# A nanobody against a VRR-NUC domain

Our target is a VRR-NUC domain-containing protein, possibly just one domain of it, and our binder is a nanobody. The site is a face of the target where helices and loops rich in arginine and lysine adjoin an exposed strand edge.

Here is the target: MEEKRIEQKLVRMTSRLGGVALKFISPGCAGVPDRLVLMPGGKAAFVEVKAPGRKPRPLQIRRISQLRRLGFQVFVVDGTDQIEEVLQKIGGDA

And here is the starting nanobody: QVQLVETGGGLVQAGGSLRLSCAASGSISSINEMGWFRQAPGKEREFVATIASIDGSTYYADSVKGRFTISRDNGKNMVYLQMHSLKPEDTAIYYCAAYRIIFSSSLNDPDYWGQGTQVTVSS

Backbone model:
């Protein structure tokens, strides 16, 4: 329930900034983050949403490390108060 | 939070070896990965190596592959950087770094930094 609220805010705020937060599904590749956030200017990040205080499962943690090593931004968020900062880092991060 | 303390820096001749250590303390269970960065005089800080807590997998910058080895102890609160075949261009302040599980962003944006230890490689 709280996780869904956080995810909904991510989707809405991404849209307001001219981007899209796609549901990301990768058959055959477990543990990928739930959302691919695309922003104007060709900027992209993976975002995993968790209920407050919850951690990603071990396979998800391994996948996050893998994606970061490939050069992608990967966020794990567990609060609605984090969404604005995440989107700023995606769109404004040098 | 998390404190990181580096030791093992010093002066070494080109072709020599040096081992850096990083001790982590505090909320260690909140960390998914630890690593090393370096900053040479007049240059931007650059990534050197990381090791993941979950499975011990490692990742290296191209400039150090085959010469440097990152490792950790079984307690996961000590991380080491074994450096071999050192070159003058390896001269830098070396920083231990750590990545949180929650709200970390990218490889080049770790959440915690040590104070750094100087490595000087003379020719």
């Amino acid at each position: 329930m709280e996780e869904k609220r956080i995810e909904q805010k991510l989707v809405r705020m991404t849209s307001r900034l001219g981007g899209v937060a796609l549901k990301f599904i990768s058959p055959g590749c477990a543990g990928v983050p739930d959302r691919l956030v695309l922003m104007p200017g060709g900027k992209a990040a993976f975002v995993e949403v968790k209920a407050p205080g919850r951690k990603p499962r071990p396979l998800q943690i391994r996948r996050i490390s893998q994606l970061r090593r490939l050069g992608f931004q990967v966020f794990v968020v567990d609060g609605t108060d984090q969404i604005e900062e995440v989107l700023q880092k995606i769109g404004g991060d040098a | 939070q998390v404190q990181l303390v580096e030791t093992g820096g010093g002066l070494v001749q080109a072709g020599g070896s040096l081992r850096l250590s990083c001790a982590a303390s505090g909320s260690i269970s909140s960390i998914n990965e630890m690593g090393w960065f370096r900053q040479a005089p007049g240059k931007e800080r650059e990534f050197v190596a990381t090791i993941a807590s979950i499975d011990g997998s490692t990742y290296y910058a191209d400039s150090v592959k085959g010469r440097f080895t990152i490792s950790r102890d079984n307690g996961k609160n000590m991380v080491y950087l074994q450096m071999h075949s050192l070159k003058p261009e390896d001269t830098a302040i070396y920083y231990c770094a750590a990545y949180r599980i929650i709200f970390s962003s990218s490889l080049n944006d770790p959440d915690y930094w040590g104070q750094g230890t100087q490595v000087t490689v003379s020719s």

Residues are numbered sequentially along each chain, with no antibody numbering scheme. Every structure and binding effect we will see is computed, not measured.

At the outset, the binder's CDR2 loop lies against the target helix carrying I61, R62 and R69, while its CDR3 pairs with the target strand at V74 and V76. Each design mutates the running best, initially this starting nanobody. Mutations are always in the binder, and the residues they touch belong to the target.

## The strand edge and its flanks

Let's begin with S57→I + Y59→F + F103→Y + S105→V. Binder S57 and Y59 hydrogen-bond to target R69. F103 and S105 pair backbone to backbone with target V76 and V74, their side chains resting on Q82, E85 and V86, and on F75, respectively. Introduced together, the mutations produce a predicted loss in binding. No reliable pose emerges, so we cannot tell whether the missing hydroxyls at 57 and 59 or the added bulk along the strand is responsible.

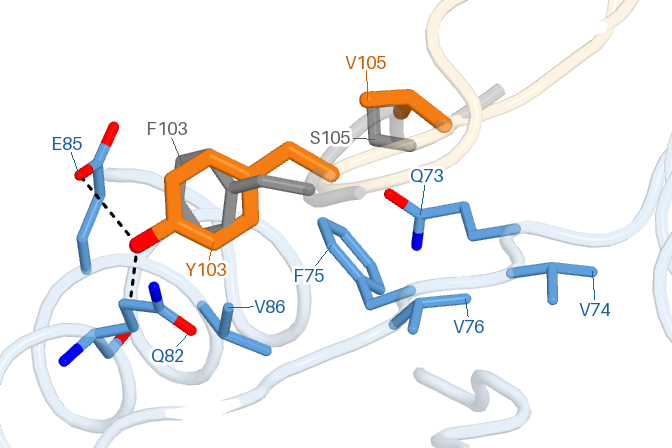
F103→Y + S105→V near target V74, F75, V76 and Q82, with old side chains gray, new ones orange and target residues blue. The close-ups each come from a single predicted structure, whose polar contacts are dashed; the text follows the consensus of the predictions, so the two can differ.

Now take I102→F + S106→N, where binder I102 sits on target V76 and S106 on Q73. This variant's affinity is estimated to be lower than that of the running best. Its placement is uncertain, leaving no contacts to explain why.

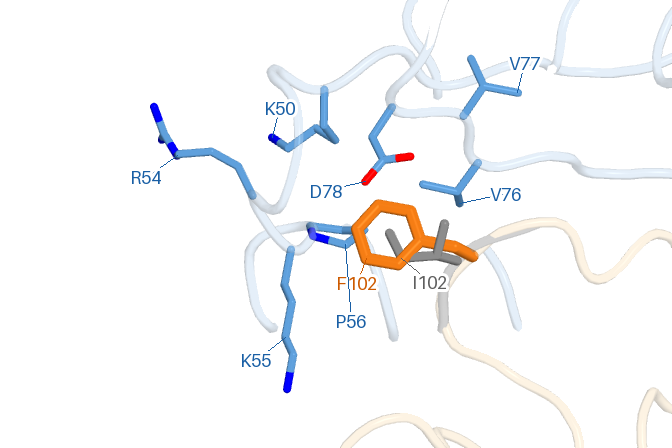
I102→F beside target K55, P56, V76 and D78.

Consider S29→D + D55→T + S106→R + D109→S. Binder S29 has a backbone hydrogen bond to target K55, S106 touches Q73, and D55 and D109 form salt bridges with R62 and K89. With these mutations, the modelled hold loosens sharply, and no convincing pose remains. Removing the bridging aspartates while adding an arginine plausibly suits this positively charged face poorly.

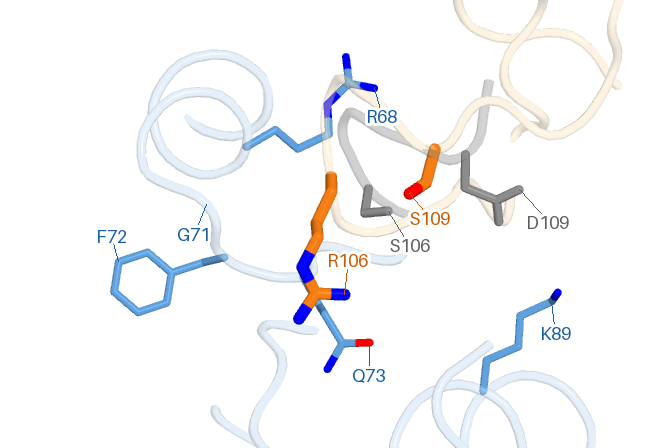
S106→R + D109→S with target R68, Q73 and K89.

Next comes I54→L + I101→L + I102→Y + F103→L. Binder I54 lies on target P58 and I61, I101 on K55 and P56, I102 on V76, and F103 on Q82, E85 and V86. The combination leaves the predicted hold tighter, and this becomes the running best.

L54 now also reaches target R62. L101 settles against P56, I61 and V76, its backbone bonding to R68. Y102 spreads across K55, V76 and D78 and hydrogen-bonds to the backbone of R54. L103 keeps the strand pairing and Q82, although binder D109 loses its bridge to K89. Leucine branches farther from the backbone than isoleucine, which may help it reach these nonpolar surfaces, but we cannot divide the credit.

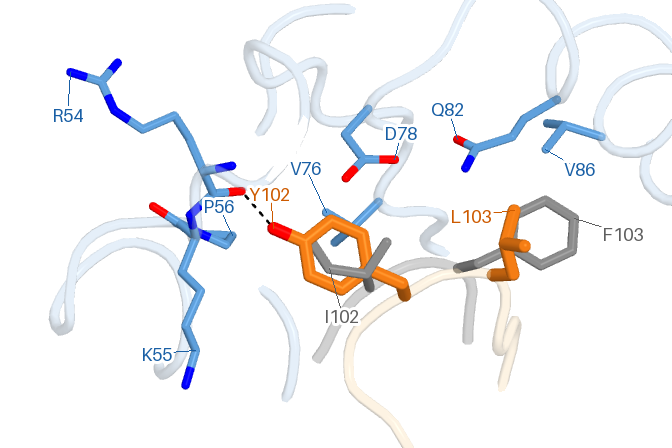
F103→L + I102→Y among target R54, K55, V76, D78 and Q82.

## Around the target's R69 and V76

In Y59→W + L107→P, both original residues lean on target R69, and Y59 also hydrogen-bonds to its backbone. Checked computationally, this looks like a major downgrade, without a dependable pose. Proline has no backbone NH and restricts the loop's shape, so it is a reasonable suspect, though the tryptophan comes with it.

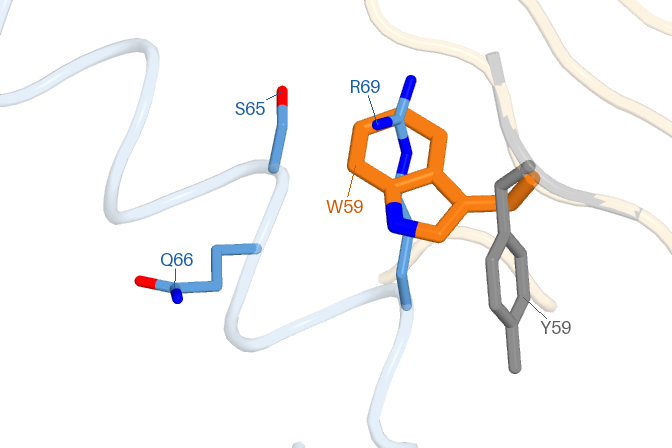
Y59→W laid onto the earlier design's pose, near target S65, Q66 and R69.

We turn to L101→I + Y102→T + L103→F + S104→T. Binder L101 covers target P56, I61 and V76, Y102 spans K55, V76 and D78, L103 touches Q82, and the S104 backbone bonds to R68. Introduced into the running best, these produce a predicted loss in binding.

I101 retreats to target K55, T102 keeps only V76, and binder S105 loses its bond to R68. F103 regains E85 and V86 and T104 adds packing on R68, apparently without compensating. My inference is that coverage around target P56 and V76 matters more than bulk at binder 103.

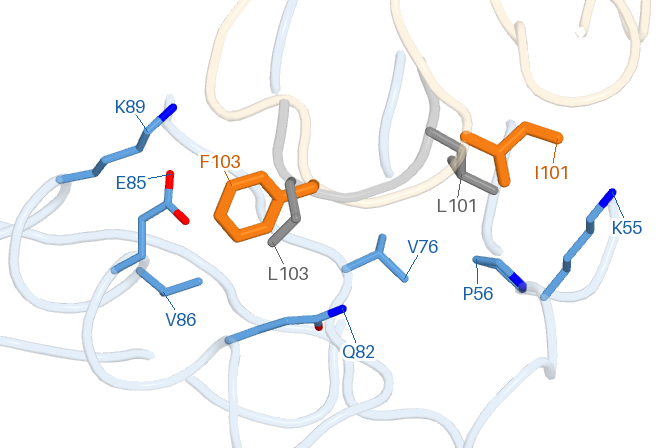
L103→F + L101→I with target K55, P56, V76, Q82 and V86.

What about D55→Y + Y59→S + Y102→V + S106→R? Here binder D55 only grazes target R62, Y59 holds R69, Y102 lies across V76 and its neighbours, and S106 meets Q73. Affinity is estimated to be far below that of the running best, and the complex has no trustworthy arrangement. Lost rings at 59 and 102 and a more positive charge could each contribute.

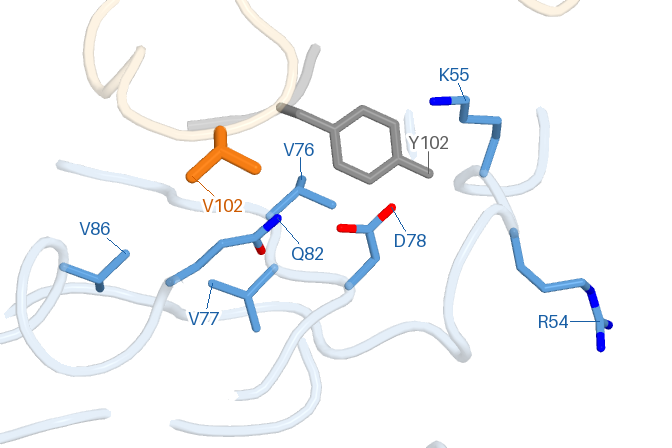
Y102→V near target R54, K55, V76 and D78.

Take A52→V + Y59→K + L101→D + S106→I. Binder A52 brushes target R69, Y59 rests on it, L101 occupies the P56 and I61 patch, and S106 touches Q73. With these, the predicted hold loosens greatly, and the binder finds no clear position. Aspartate on a nonpolar patch and lysine beside an arginine both seem unfavorable, though neither is tested alone.

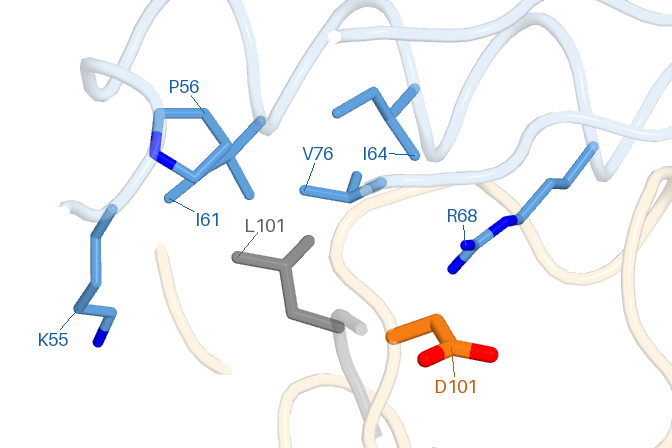
L101→D laid onto the earlier design's pose, among target P56, I61, I64 and V76.

## The helix face and the CDR3 loop

Our next design is L54→I + S57→I. Binder L54 contacts target P58, I61 and R62, while S57 hydrogen-bonds to R69. The pair leaves the computed hold much looser, with no credible pose. The starting design docks with I54, so suspicion leans toward replacing the small, polar S57 with a bulky nonpolar residue.

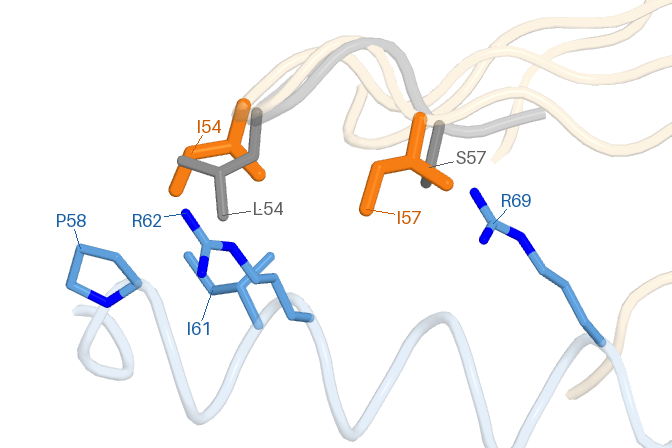
L54→I + S57→I against target P58, I61, R62 and R69.

Now consider I51→W + R100→K + Y102→W + S105→Y. Binder I51 and R100 lightly touch target R69 and R68, Y102 covers V76, and S105 pairs with V74 beside Q73 and F75. In the calculation this looks like a severe downgrade, and the docking is unresolved. So many enlarged side chains may crowd the interface or disturb the nanobody itself.

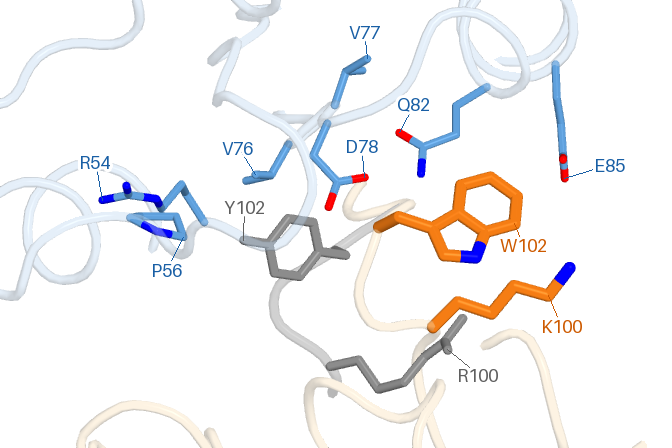
Y102→W + R100→K with target R54, P56, V76, D78 and Q82.

Here is Y59→A + S106→Y, replacing a binder ring on target R69 and a serine on Q73. Introduced into the running best, they produce a predicted loss in binding.

Y106 lies along target G71, F72 and Q73 and hydrogen-bonds to Q73, but A59 scarcely reaches R69. Binder F47 and Y60 pick up contacts with that arginine, while E33 loses its salt bridge and S57 its backbone bond to it. The ring at 59 probably helps keep R69 positioned among its partners.

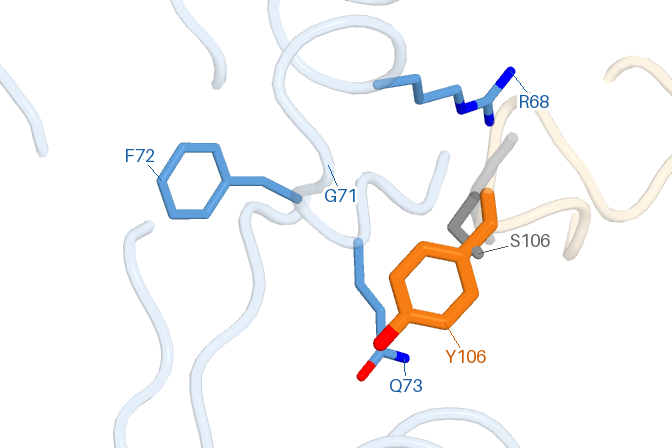
S106→Y beside target R68, G71, F72 and Q73.

## The target's R69 and the G71 loop

In Y59→F + N108→Y, binder Y59 both rests on target R69 and bonds to its backbone, whereas N108 has no lasting target contact. This variant's affinity is estimated to be higher, and we carry both mutations forward.

F59 still lies on R69 without the hydrogen bond, and Y108 reaches target G71. Glycine leaves its backbone exposed, a natural surface for a flat ring. That added contact may account for the gain, although the mutations arrive together.

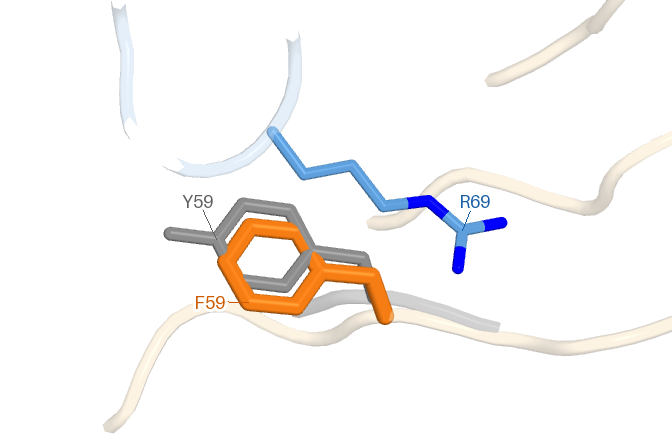
Y59→F next to target R69.

Next we have Y102→F + L107→V. At this point binder Y102 covers target V76, V77 and D78 and bonds to the backbone of R54. L107 pairs with the R68 backbone and touches R69. With these mutations, the predicted hold tightens, giving us a new running best.

F102 gives up the hydrogen bond but adds target K55 and P56, as binder L101 releases V76. V107 keeps its backbone bond and packs against both R68 and R69, and S106 meets G71. Close packing seems to outweigh the hydroxyl. F102 also appeared in an earlier design that lost ground, so its company evidently matters.

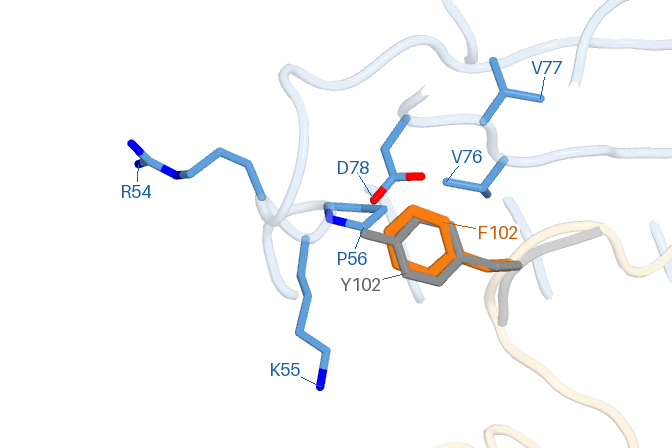
Y102→F among target R54, K55, P56, V76, V77 and D78.

Now try F59→W + S106→N, with binder F59 on target R69 and S106 on G71. These leave the modelled hold about as it was, so the running best stays.

W59 lies on R69 and bonds to its backbone, while N106 touches R68 and G71 and bonds to the G71 backbone. Such bonds may merely replace bonds to water. Since tryptophan is tolerated here, proline looks the likelier cause of the earlier Y59→W + L107→P result.

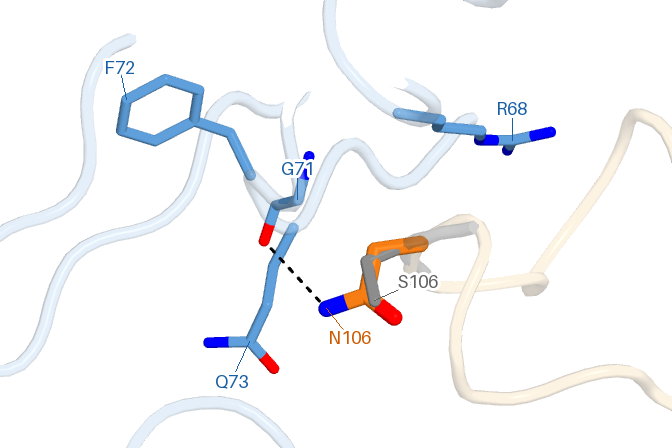
S106→N near target R68, G71, F72 and Q73.

Consider I51→Q + Y108→Q. Binder I51 just skims target R69, and Y108 covers G71. Checked by computation, this looks like a downgrade. Q51 remains marginal, Q108 makes no persistent contact, and S106 also leaves G71, although L103 gains a backbone bond to target K89. This supports a role for the ring at 108, though a polar residue at 51 could also unsettle the binder.

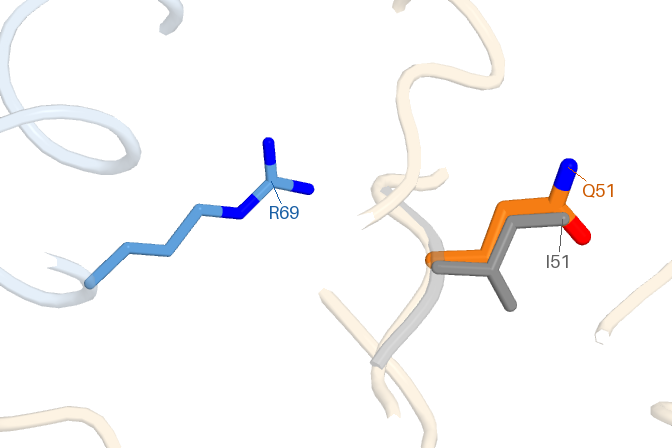
I51→Q with target R69.

## The backbone contacts at V76 and R68

Take L103→I + V107→Q. Binder L103 pairs with target V76 and touches Q82, while V107 pairs with R68 and packs on R68 and R69. Introduced into the running best, these produce a large predicted loss in binding, with no well-defined pose. Altered side chains may disturb those backbone pairings, but we have no contacts to confirm it.

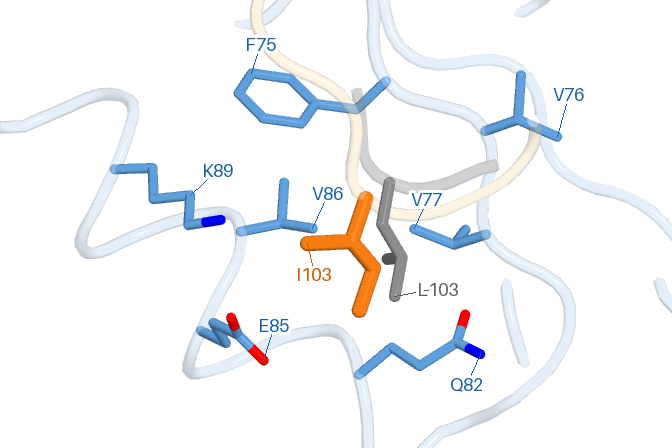
L103→I beside target F75, V76, Q82 and V86.

Then there is S57→N + T58→A + L101→V + Y108→Q. Binder S57 bonds to target R69, T58 is at its fringe, L101 covers P56 and I61, and Y108 covers G71. Affinity is estimated to be far lower than that of the running best, and the binder cannot be placed with confidence. Shortening 101 and removing the ring at 108 echo earlier losses, though the cause stays unresolved.

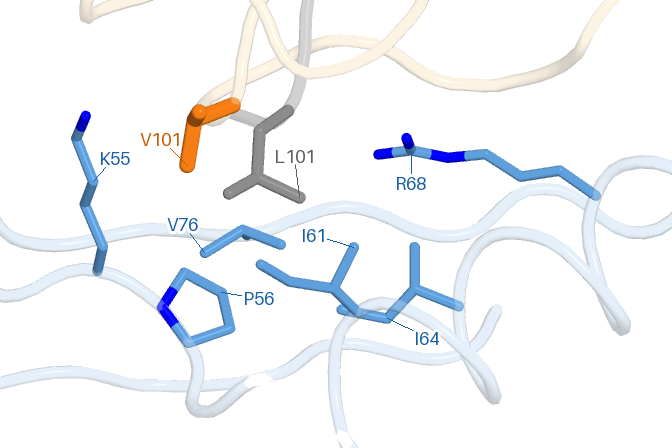
L101→V among target K55, P56, I61, I64 and V76.

## What this target wants

The best design overall carries I54→L + Y59→F + I101→L + I102→F + F103→L + L107→V + N108→Y. It is predicted to bind far better than the start, with moderate confidence in the modelled interface.

Its sequence is: QVQLVETGGGLVQAGGSLRLSCAASGSISSINEMGWFRQAPGKEREFVATIASLDGSTFYADSVKGRFTISRDNGKNMVYLQMHSLKPEDTAIYYCAAYRLFLSSSVYDPDYWGQGTQVTVSS

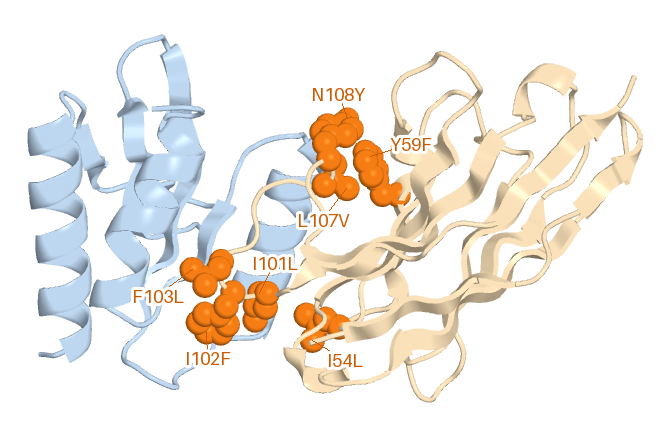
The whole final complex, with the target pale blue, the binder pale orange and side chains that differ from the start as orange spheres.

The predictions favor a CDR3 whose backbone pairs with the target, binder 103 with V76, 105 with V74 and 107 with R68, carrying leucine, serine and valine respectively. They favor leucines at binder 54 and 101 on the nonpolar surface around target P58, I61 and P56, phenylalanine at 102 across V76, and tyrosine at 108 over G71. On the helix, they favor an aromatic ring at binder 59 and serine at 57 against target R69, with binder E33 and D55 answering the charges of R69 and R62.

They disfavor designs that shrink the rings at binder 59, 102 or 108, shorten or charge 101, enlarge 57 or 105, place proline at 107, or add positive charge against this already positive face. Because the mutations always come in groups, these preferences are inferences from combinations.